# Recognizing a loop-rich site on an Imm1 family immunity protein

A surface built mostly from loops poses a mixed chemical problem. Backbone amides and carbonyls, prolines, small aliphatic groups and charges lie close together, and a binder must cover the nonpolar parts without stranding polar groups away from water. Here the target is an Imm1 family immunity protein from Actinomycetes, possibly a single domain of it, and the binder is an antibody Fv.

Target sequence: MLGVITNGNRAMIMAMDEPGDPGQHAVDPGAEGEEGGYRLGNGQVDRYDNSETVPLHVALDVVRELIDHGRRPATVAWHDDRG

Starting Fv: VH: QVQLVQSGAEVKKPGSSVKVSCKASGGTSSNLNISWVRQAPGQGLEWMGWISTKYDFINYAQKFQGRVIITADESSNTAYMELNSLKSEDTAVYYCAKKEPHRIGGKLTTDSLILGIWGQGTMVTVSS VL: DIVLTQTPLSLPVSLGDQASISCRSSQSLLDSNGYYGLHWYLQKPGQSPKLLIYKASNRESGVPDRFSGSGSGTDFTLKISRVEAEDLGVYFCSQTYNYLVATFGAGTKLELK

Backbone model:
């Protein structure tokens, strides 16, 4: 299960095995600062640290790889939220 | 004004290992982000890999996968690069480098591999 | 992997000449925000590399305005409007499109005739 929330510049990507599982999210380990404008399904607009998100083109590559090959690409850093 | 200071030159025999240090000073960031780049005499630059202490993240260039070990010690603000099974082809200057903050249109760029700050380089000579 | 091809490998000039250095990428470096993940470095003899241009066209602080970067997609150019002695050295392009990996071009040596 893959969740994607974007602000048009970057994206928050979450991967979960089951509903309610904290799962994993993609990270940008060296990124600094934060950005807002992440629009949720309920109309709420959130802010995330840039380290907790990835460039939007990276997120699009993740989605494409999942569609084409059924697995998450090795070229994205994942942080385990289950810990 | 961040500075990167590297350990001194080394002469090594084939088959041995080398460990180069890179100490960052003058910054305020608690997160250490360091790339390693080498340059053989008369040759171009080869990006070897990088470490970020946030998330304990390490990534290597495919060419060096399995021979290079990049580590960091946050308490001393120092990164290390260890290259194993040295050959004469590994004779090179080894640089550490890091991102400097950049802005485009008032927003910080997030690219960690735009390398604005470089160490002085460490010459490693592998000779029999 | 993204391959960067620089041309020429050697560029002999006279002081005061205009110089133009090309970098071509094996794939588009355009991100979803309209910026290009291509950067230029100068390495003077005996020195560490120095960043000149980031994201194709943005000059690093302290870089003279005689340096300009341009290009799009896969084709990028660094221009020097009037070469000075301090500009001699090797110019490298670099790409960071995949955010976790960087690569360098082979370099272009700017040298006196």
């Amino acid at each position: 299960m893959l969740g994607v929330i974007t602000n048009g510049n970057r994206a928050m990507i979450m991967a979960m095995d089951e509903p309610g599982d904290p799962g994993q999210h993609a990270v940008d380990p060296g990124a600094e600062g934060e950005e807002g404008g992440y629009r949720l399904g309920n109309g709420q607009v959130d802010r995330y640290d840039n380290s907790e998100t990835v460039p939007l083109h990276v997120a699009l590559d993740v989605v494409r790889e999942l569609i084409d090959h059924g697995r998450r690409p090795a070229t994205v850093a994942w942080h385990d939220d289950r810990g | 004004q961040v500075q990167l200071v590297q350990s001194g030159a080394e002469v090594k025999k084939p088959g041995s290992s080398v460990k180069v240090s890179c100490k960052a000073s003058g910054g305020t960031s608690s997160n250490l982000n360091i790339s390693w780049v080498r340059q053989a005499p008369g040759q171009g630059l080869e990006w070897m890999g990088w470490i970020s202490t946030k998330y304990d993240f390490i990534n290597y260039a495919q060419k060096f996968q399995g021979r290079v070990i990049i580590t960091a010690d946050e308490s001393s603000n120092t990164a290390y690069m260890e290259l194993n099974s040295l050959k004469s082809e590994d004779t090179a200057v080894y640089y550490c480098a890091k991102k400097e903050p950049h802005r485009i249109g008032g927003k910080l760029t997030t690219d960690s591999l735009i390398l604005g700050i470089w160490g002085q380089g460490t010459m490693v000579t592998v000779s029999s | 992997d993204i391959v960067l091809t620089q041309t020429p490998l050697s560029l002999p000039v006279s002081l005061g000449d205009q110089a133009s250095i090309s970098c071509r990428s094996s794939q588009s470096l355009l991100d979803s925000n309209g910026y290009y993940g291509l950067h230029w470095y100068l390495q003077k003899p005996g020195q560490s590399p120095k960043l000149l241009i980031y994201k194709a066209s943005n000059r690093e602080s302290g870089v003279p305005d005689r340096f300009s970067g341009s290009g799009s997609g896969t084709d990028f150019t660094l221009k020097i409007s009037r070469v000075e002695a301090e500009d001699l050295g090797v110019y490298f392009c670099s790409q960071t499109y995949n955010y976790l990996v960087a690569t360098f071009g082979a370099g272009t040596k700017l040298e006196l005739k």

All structures and effects on binding described here are computed, not measured in a laboratory. Residues are numbered sequentially along each chain, without an antibody numbering scheme. Each variant is compared with the parent, the best design up to that point.

## 1. Heavy-chain Thr110 and light-chain Tyr99

Introduced together, heavy-chain Thr110→Tyr and light-chain Tyr99→Val give a predicted affinity that is severely compromised. In the parent, Thr110 of CDR-H3 hydrogen-bonds to target Arg10 and lies against Ala31 and Asn50. Tyr99 of CDR-L3 hydrogen-bonds to the backbone of target Val27 and Ala77 while contacting Asp28, Val54, Pro55 and Val58. Valine lacks that reach and hydroxyl, and a ring at 110 may crowd its neighbors. The variant has no reliable modelled pose, and the two effects cannot be separated.

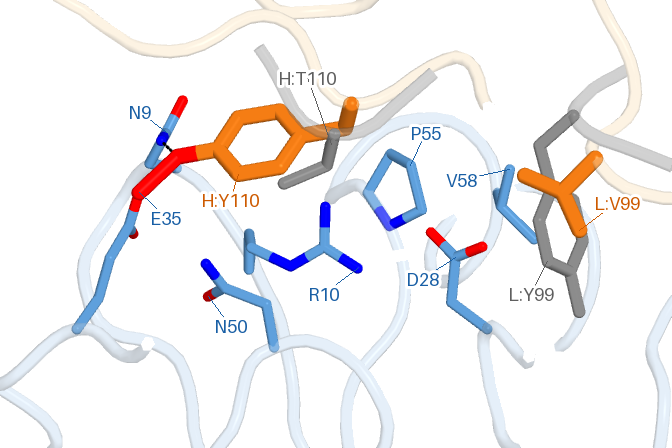
Light-chain Tyr99→Val and heavy-chain Thr110→Tyr near target Arg10, Asp28, Asn50, Pro55 and Val58, with old side chains gray, new ones orange and target residues blue. The close-ups each come from a single predicted structure, whose polar contacts are dashed; a bond that most other predictions lack is treated as absent in the text.

## 2. Heavy-chain Ser52

Grafting heavy-chain Ser52→Thr onto the parent loosens its predicted grip on the target. This CDR-H2 serine touches target Pro29 and hydrogen-bonds to its backbone. Threonine keeps the contact but loses the bond, perhaps because its methyl group turns the hydroxyl away. A new contact between light-chain Leu100 and the same proline does not compensate.

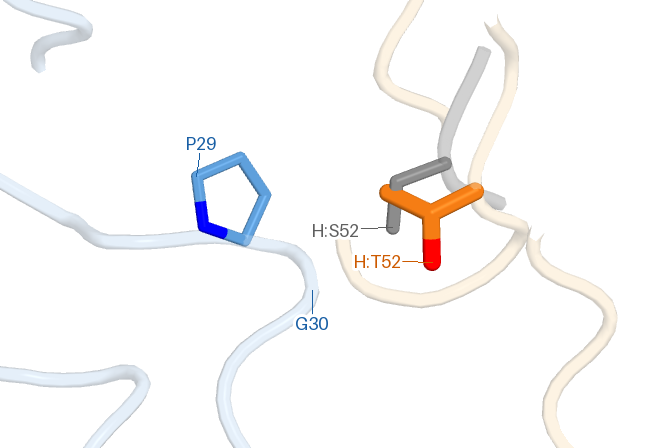
Heavy-chain Ser52→Thr beside target Pro29 and Gly30.

## 3. Light-chain Leu100

Light-chain Leu100→Trp weakens binding in the model. The CDR-L3 leucine rests on target Val76 and Ala77, whereas tryptophan meets Pro29, Thr75 and Val76. Next door, light-chain Tyr99 loses its contact with target Val54 and its hydrogen bond to the Ala77 backbone. The bulky indole seems to gain its own contacts at its neighbor's expense.

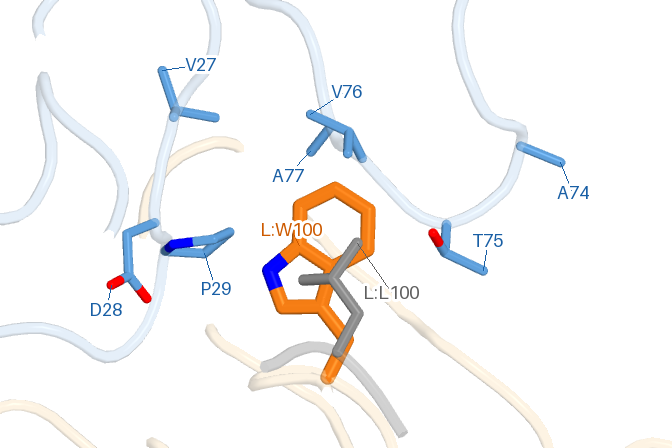
Light-chain Leu100→Trp among target Pro29, Thr75, Val76 and Ala77.

## 4. Heavy-chain Tyr55 and light-chain Tyr99

With heavy-chain Tyr55→Arg and light-chain Tyr99→Met, predicted affinity is sharply down. Tyr55 of CDR-H2 lays its ring against target Val27, Pro29 and His79 and hydrogen-bonds to Glu52. Arginine could in principle pair with that glutamate, but both swaps replace a rigid ring with a flexible chain, and methionine cannot reproduce the backbone bonds of Tyr99. No dependable complex emerges, and either swap could be responsible.

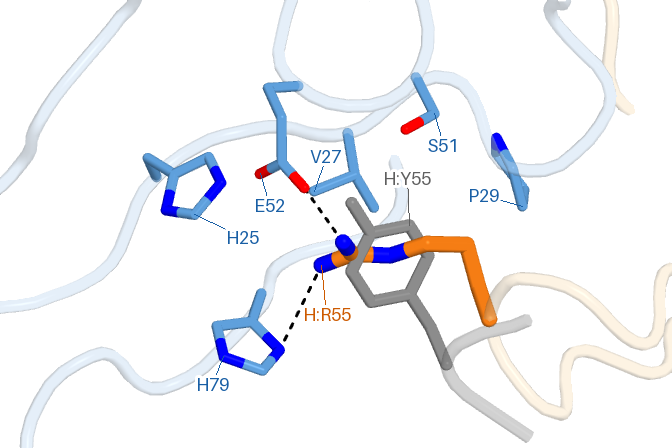
Heavy-chain Tyr55→Arg near target Val27, Pro29, Glu52 and His79.

## 5. Light-chain Tyr99

Binding to the target after light-chain Tyr99→Trp is expected to be greatly reduced. This swap stands alone, and it suffices to leave the model without a trustworthy pose. Tryptophan is aromatic, but it is wider than tyrosine and carries its hydrogen-bond donor elsewhere. The site around target Val27, Pro55 and Val58 apparently requires the shape and polar tip of a phenol.

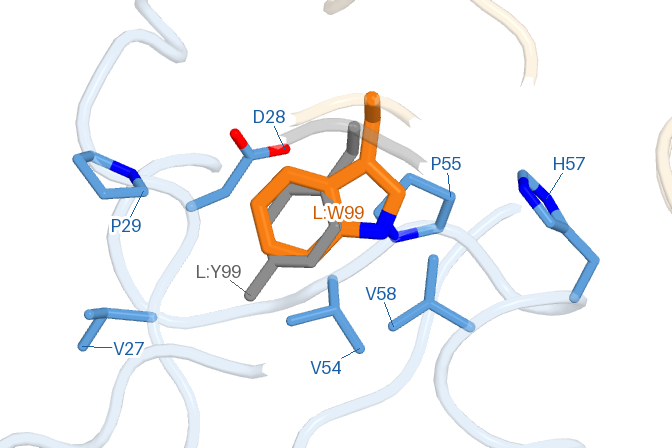
Light-chain Tyr99→Trp among target Val27, Asp28, Val54, Pro55 and Val58.

## 6. Heavy-chain Ser29

The heavy-chain Ser29→Gly variant behaves in the model as a binder roughly equivalent to the parent. This CDR-H1 serine only grazes target Glu32, and glycine makes no lasting contact. So marginal an interaction probably contributes little. The parent is retained.

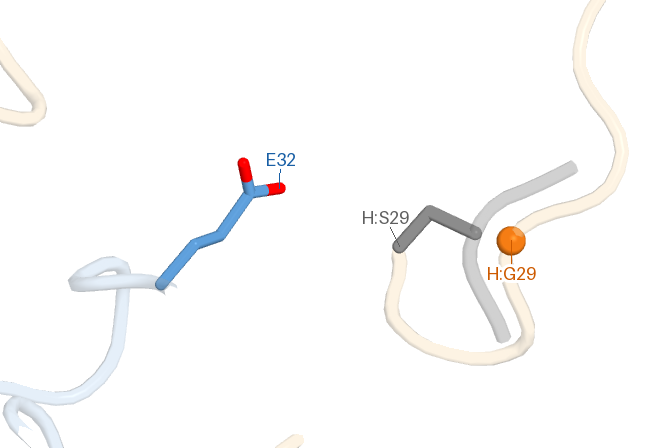
Heavy-chain Ser29→Gly near target Glu32.

## 7. Light-chain Ser32 and Tyr99

Introduced into the light chain, Ser32→Pro and Tyr99→Lys give a much poorer predicted affinity. Ser32 of CDR-L1 meets the target helix, touching Leu56 and hydrogen-bonding to the His57 backbone. Proline has no donor to offer, and lysine would bring a charge among the valines around position 99. The pose becomes uncertain, as it has whenever Tyr99 is replaced, so little is learned about the proline.

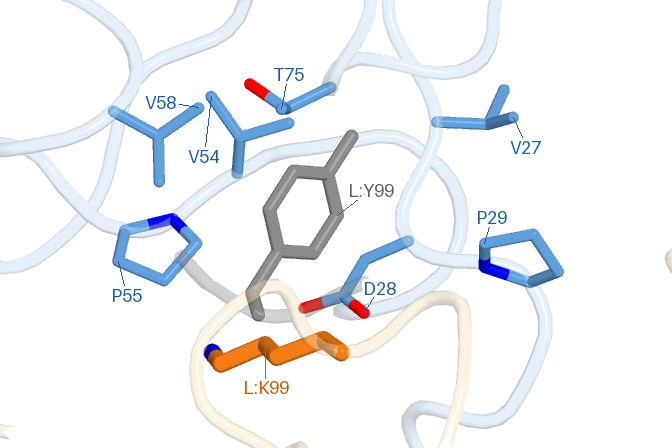
Light-chain Tyr99→Lys among target Val27, Asp28, Val54, Pro55 and Val58.

## 8. Heavy-chain Ser52 and light-chain Ser32

Grafting heavy-chain Ser52→Ile and light-chain Ser32→Trp onto the parent greatly loosens its modelled grip. Both serines sit close enough to hydrogen-bond to target backbone, at Pro29 and His57 respectively. Both replacements add bulk and remove a hydroxyl, and the model finds no convincing arrangement. Crowding at position 52 would agree with the threonine result, although the tryptophan may contribute too.

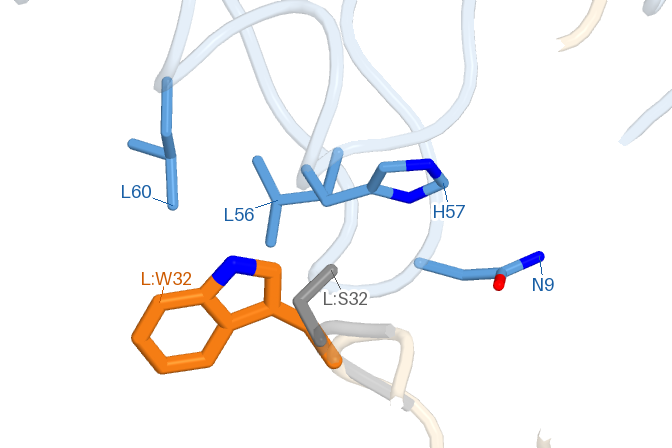
Light-chain Ser32→Trp near target Asn9, Leu56, His57 and Leu60.

## 9. Heavy-chain Ser112 and light-chain Asp31

Heavy-chain Ser112→Thr with light-chain Asp31→Leu improves predicted binding, and this variant becomes the parent. In CDR-H3, threonine preserves the serine's contact with target Gly30 and the hydrogen bond to its backbone. In CDR-L1, leucine touches target His57 as aspartate did, while light-chain Asn33 loses its packing against target Asn9. The contacts reveal no obvious gain. Leucine may be easier to shield from water than a carboxylate, but neither swap can be credited alone.

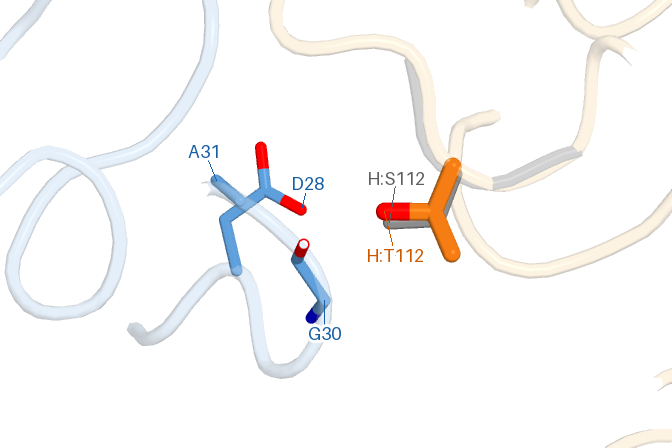
Heavy-chain Ser112→Thr beside target Asp28, Gly30 and Ala31.

## 10. Heavy-chain Asn33 and Tyr55

For heavy-chain Asn33→Gln with Tyr55→Asp, computed affinity is far down. Asn33 of CDR-H1 merely brushes target Pro29 and Gly30. Tyr55 covers target Val27, Pro29 and His79 and, in this parent, hydrogen-bonds to Glu52 and the Ser51 backbone. Aspartate removes the ring and puts a negative charge near that glutamate. This could explain why no credible pose remains, though the longer glutamine may also interfere.

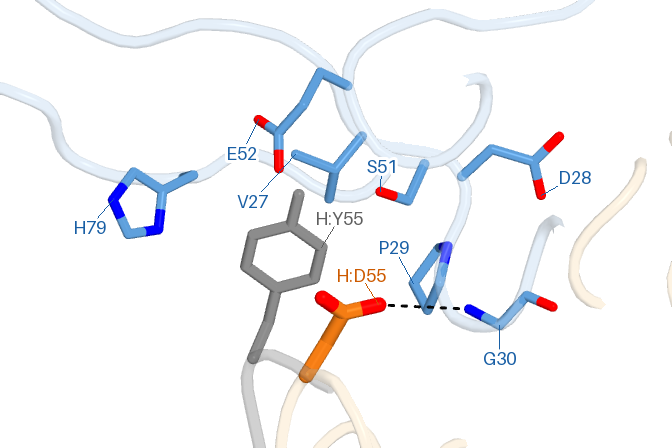
Heavy-chain Tyr55→Asp near target Val27, Pro29, Ser51, Glu52 and His79.

## 11. Heavy-chain Pro101

Binding after heavy-chain Pro101→Ala is predicted to improve, and the swap is carried forward. Neither residue makes persistent contact with the target, so direct interactions do not explain the gain. Proline restricts backbone geometry, and removing it may let CDR-H3 settle more comfortably.

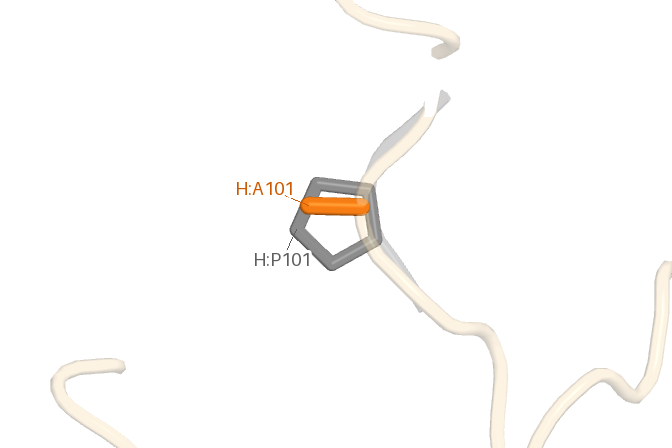
Heavy-chain Pro101→Ala, with no target residue near enough to be drawn.

## 12. Heavy-chain Ser52 in the current parent

The heavy-chain Ser52→Thr variant behaves in the model as a weaker binder than the current parent. Threonine again touches target Pro29 without bonding to its backbone, and heavy-chain Tyr55 also loses its hydrogen bond to the backbone of target Ser51. The same outcome in two backgrounds suggests that there is little room here for a branched side chain.

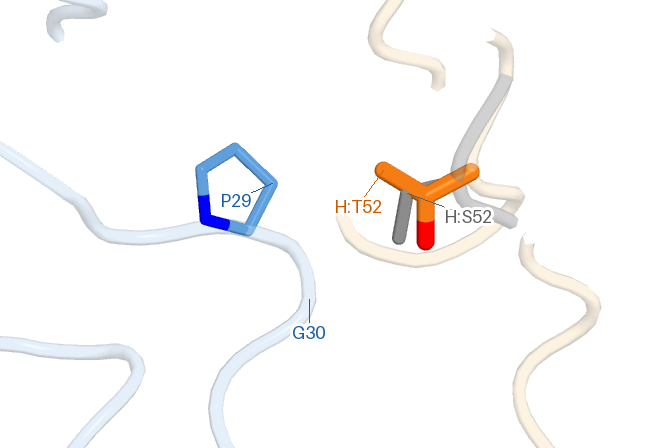
Heavy-chain Ser52→Thr next to target Pro29 and Gly30.

## 13. Heavy-chain Thr112 and light-chain Asn98

Introduced together, heavy-chain Thr112→Gly and light-chain Asn98→Lys give a predicted affinity that is essentially conserved. Glycine gives up the hydrogen bond to target Gly30, lysine gives up those from Asn98 of CDR-L3 to target Thr75, and heavy-chain Ser29 loses one to target Glu32. However, heavy-chain Asn33 now bonds to the Gly30 backbone, heavy-chain Lys99 touches Gly30, and heavy-chain Ala101 reaches Glu32. These gains plausibly offset the losses, and the parent is kept.

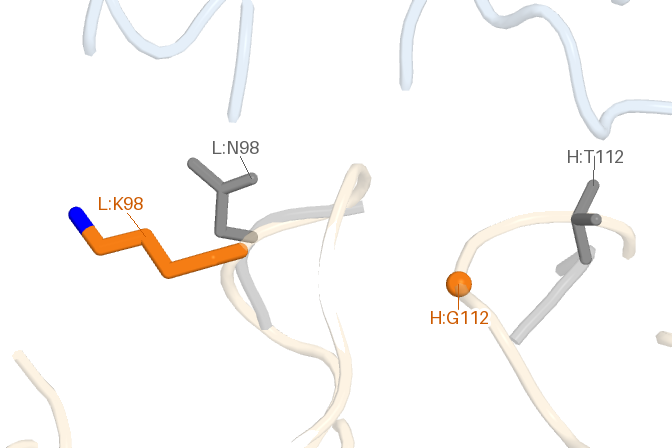
Heavy-chain Thr112→Gly and light-chain Asn98→Lys, with the old binder overlaid on the new pose and no target residue near enough to be drawn.

## 14. Heavy-chain Thr112 and light-chain Leu31

Grafting heavy-chain Thr112→Leu and light-chain Leu31→Phe onto the parent severely loosens its predicted grip. Leucine loses hold of target Gly30, while phenylalanine stays against target His57. Heavy-chain Lys54 and Lys99 gain contacts with target Ser51 and Gly30 respectively. Since the glycine variant tolerates losing the Gly30 bond, that loss is an incomplete explanation. Added bulk at either position may be the difficulty.

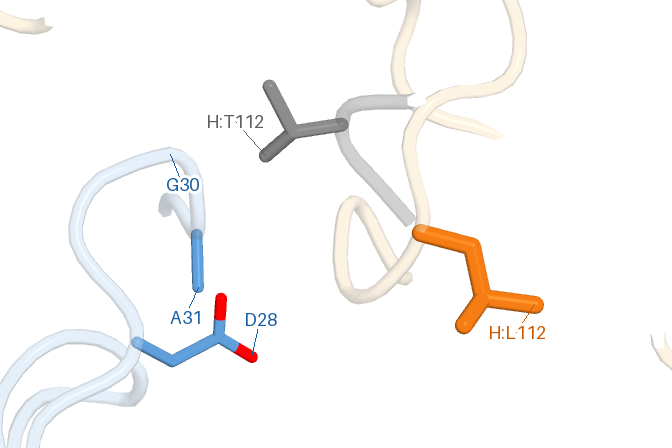
Heavy-chain Thr112→Leu near target Asp28, Gly30 and Ala31.

## 15. Heavy-chain Asn33 and light-chain Leu30

Heavy-chain Asn33→Ser with light-chain Leu30→Tyr improves modelled binding, and both swaps are kept. Ser33 only skims target Gly30, and CDR-L1 position 30 has no stable target contact before or after. Elsewhere, heavy-chain Lys54 gains packing and a hydrogen bond with target Ser51, and heavy-chain Lys99 forms a salt bridge with target Glu32, while light-chain Ser32 releases target His57. The benefit appears indirect and cannot be assigned to one swap.

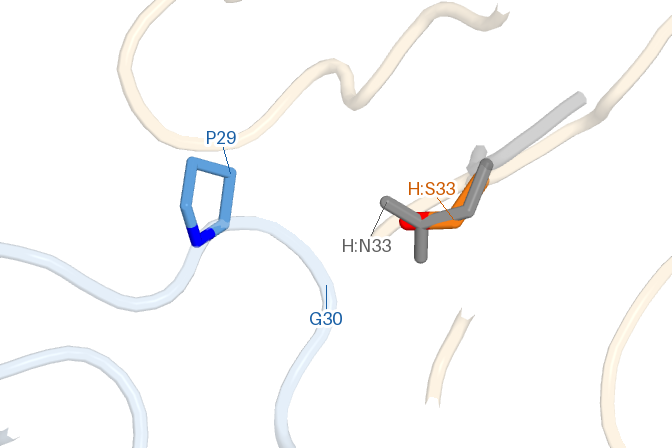
Heavy-chain Asn33→Ser beside target Pro29 and Gly30.

## What the target asks of a binder

Variant 15 is the best design overall, with a confidently modelled interface and predicted binding far better than at the start. It carries heavy-chain Asn33→Ser, Pro101→Ala and Ser112→Thr, and light-chain Leu30→Tyr and Asp31→Leu.

Final Fv: VH: QVQLVQSGAEVKKPGSSVKVSCKASGGTSSNLSISWVRQAPGQGLEWMGWISTKYDFINYAQKFQGRVIITADESSNTAYMELNSLKSEDTAVYYCAKKEAHRIGGKLTTDTLILGIWGQGTMVTVSS VL: DIVLTQTPLSLPVSLGDQASISCRSSQSLYLSNGYYGLHWYLQKPGQSPKLLIYKASNRESGVPDRFSGSGSGTDFTLKISRVEAEDLGVYFCSQTYNYLVATFGAGTKLELK

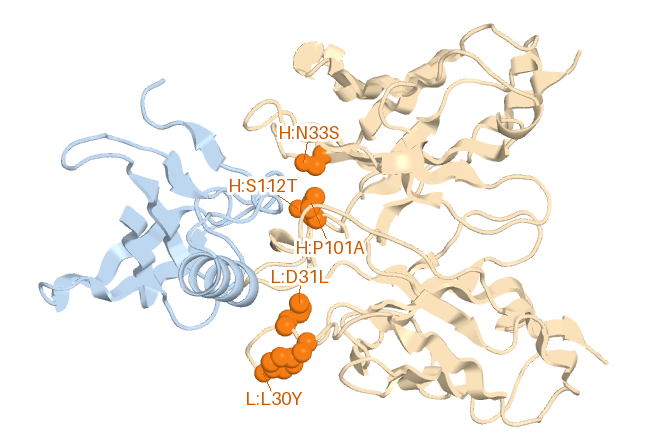
The whole final complex, with the target pale blue, the binder pale orange and side chains that differ from the start as orange spheres.

The predictions favor tyrosine at light-chain 99 above all, pairing nonpolar contact with hydrogen bonds to the backbone of target Val27 and Ala77. Beside it, light-chain 100 suits leucine better than tryptophan. Heavy-chain Trp50, Tyr55 and Phe57 surround target Pro29 with rings, although only Tyr55 is varied, and never alone. Heavy-chain 52 favors serine, perhaps as much for its size as its hydroxyl, since the final model lacks its hydrogen bond.

Around this core, the favored design has threonines at heavy-chain 110 and 112 against target Arg10 and Gly30, lysines at heavy-chain 54 and 99 facing target Ser51 and Glu32, and light-chain Leu31 and Tyr97 against target His57. Behind the interface, alanine is preferred to proline at heavy-chain 101.

The predictions argue against replacing either central tyrosine, branching at heavy-chain 52, and adding bulk where a small residue approaches the target backbone. The gains come from leaving the aromatic core intact and adjusting its surroundings.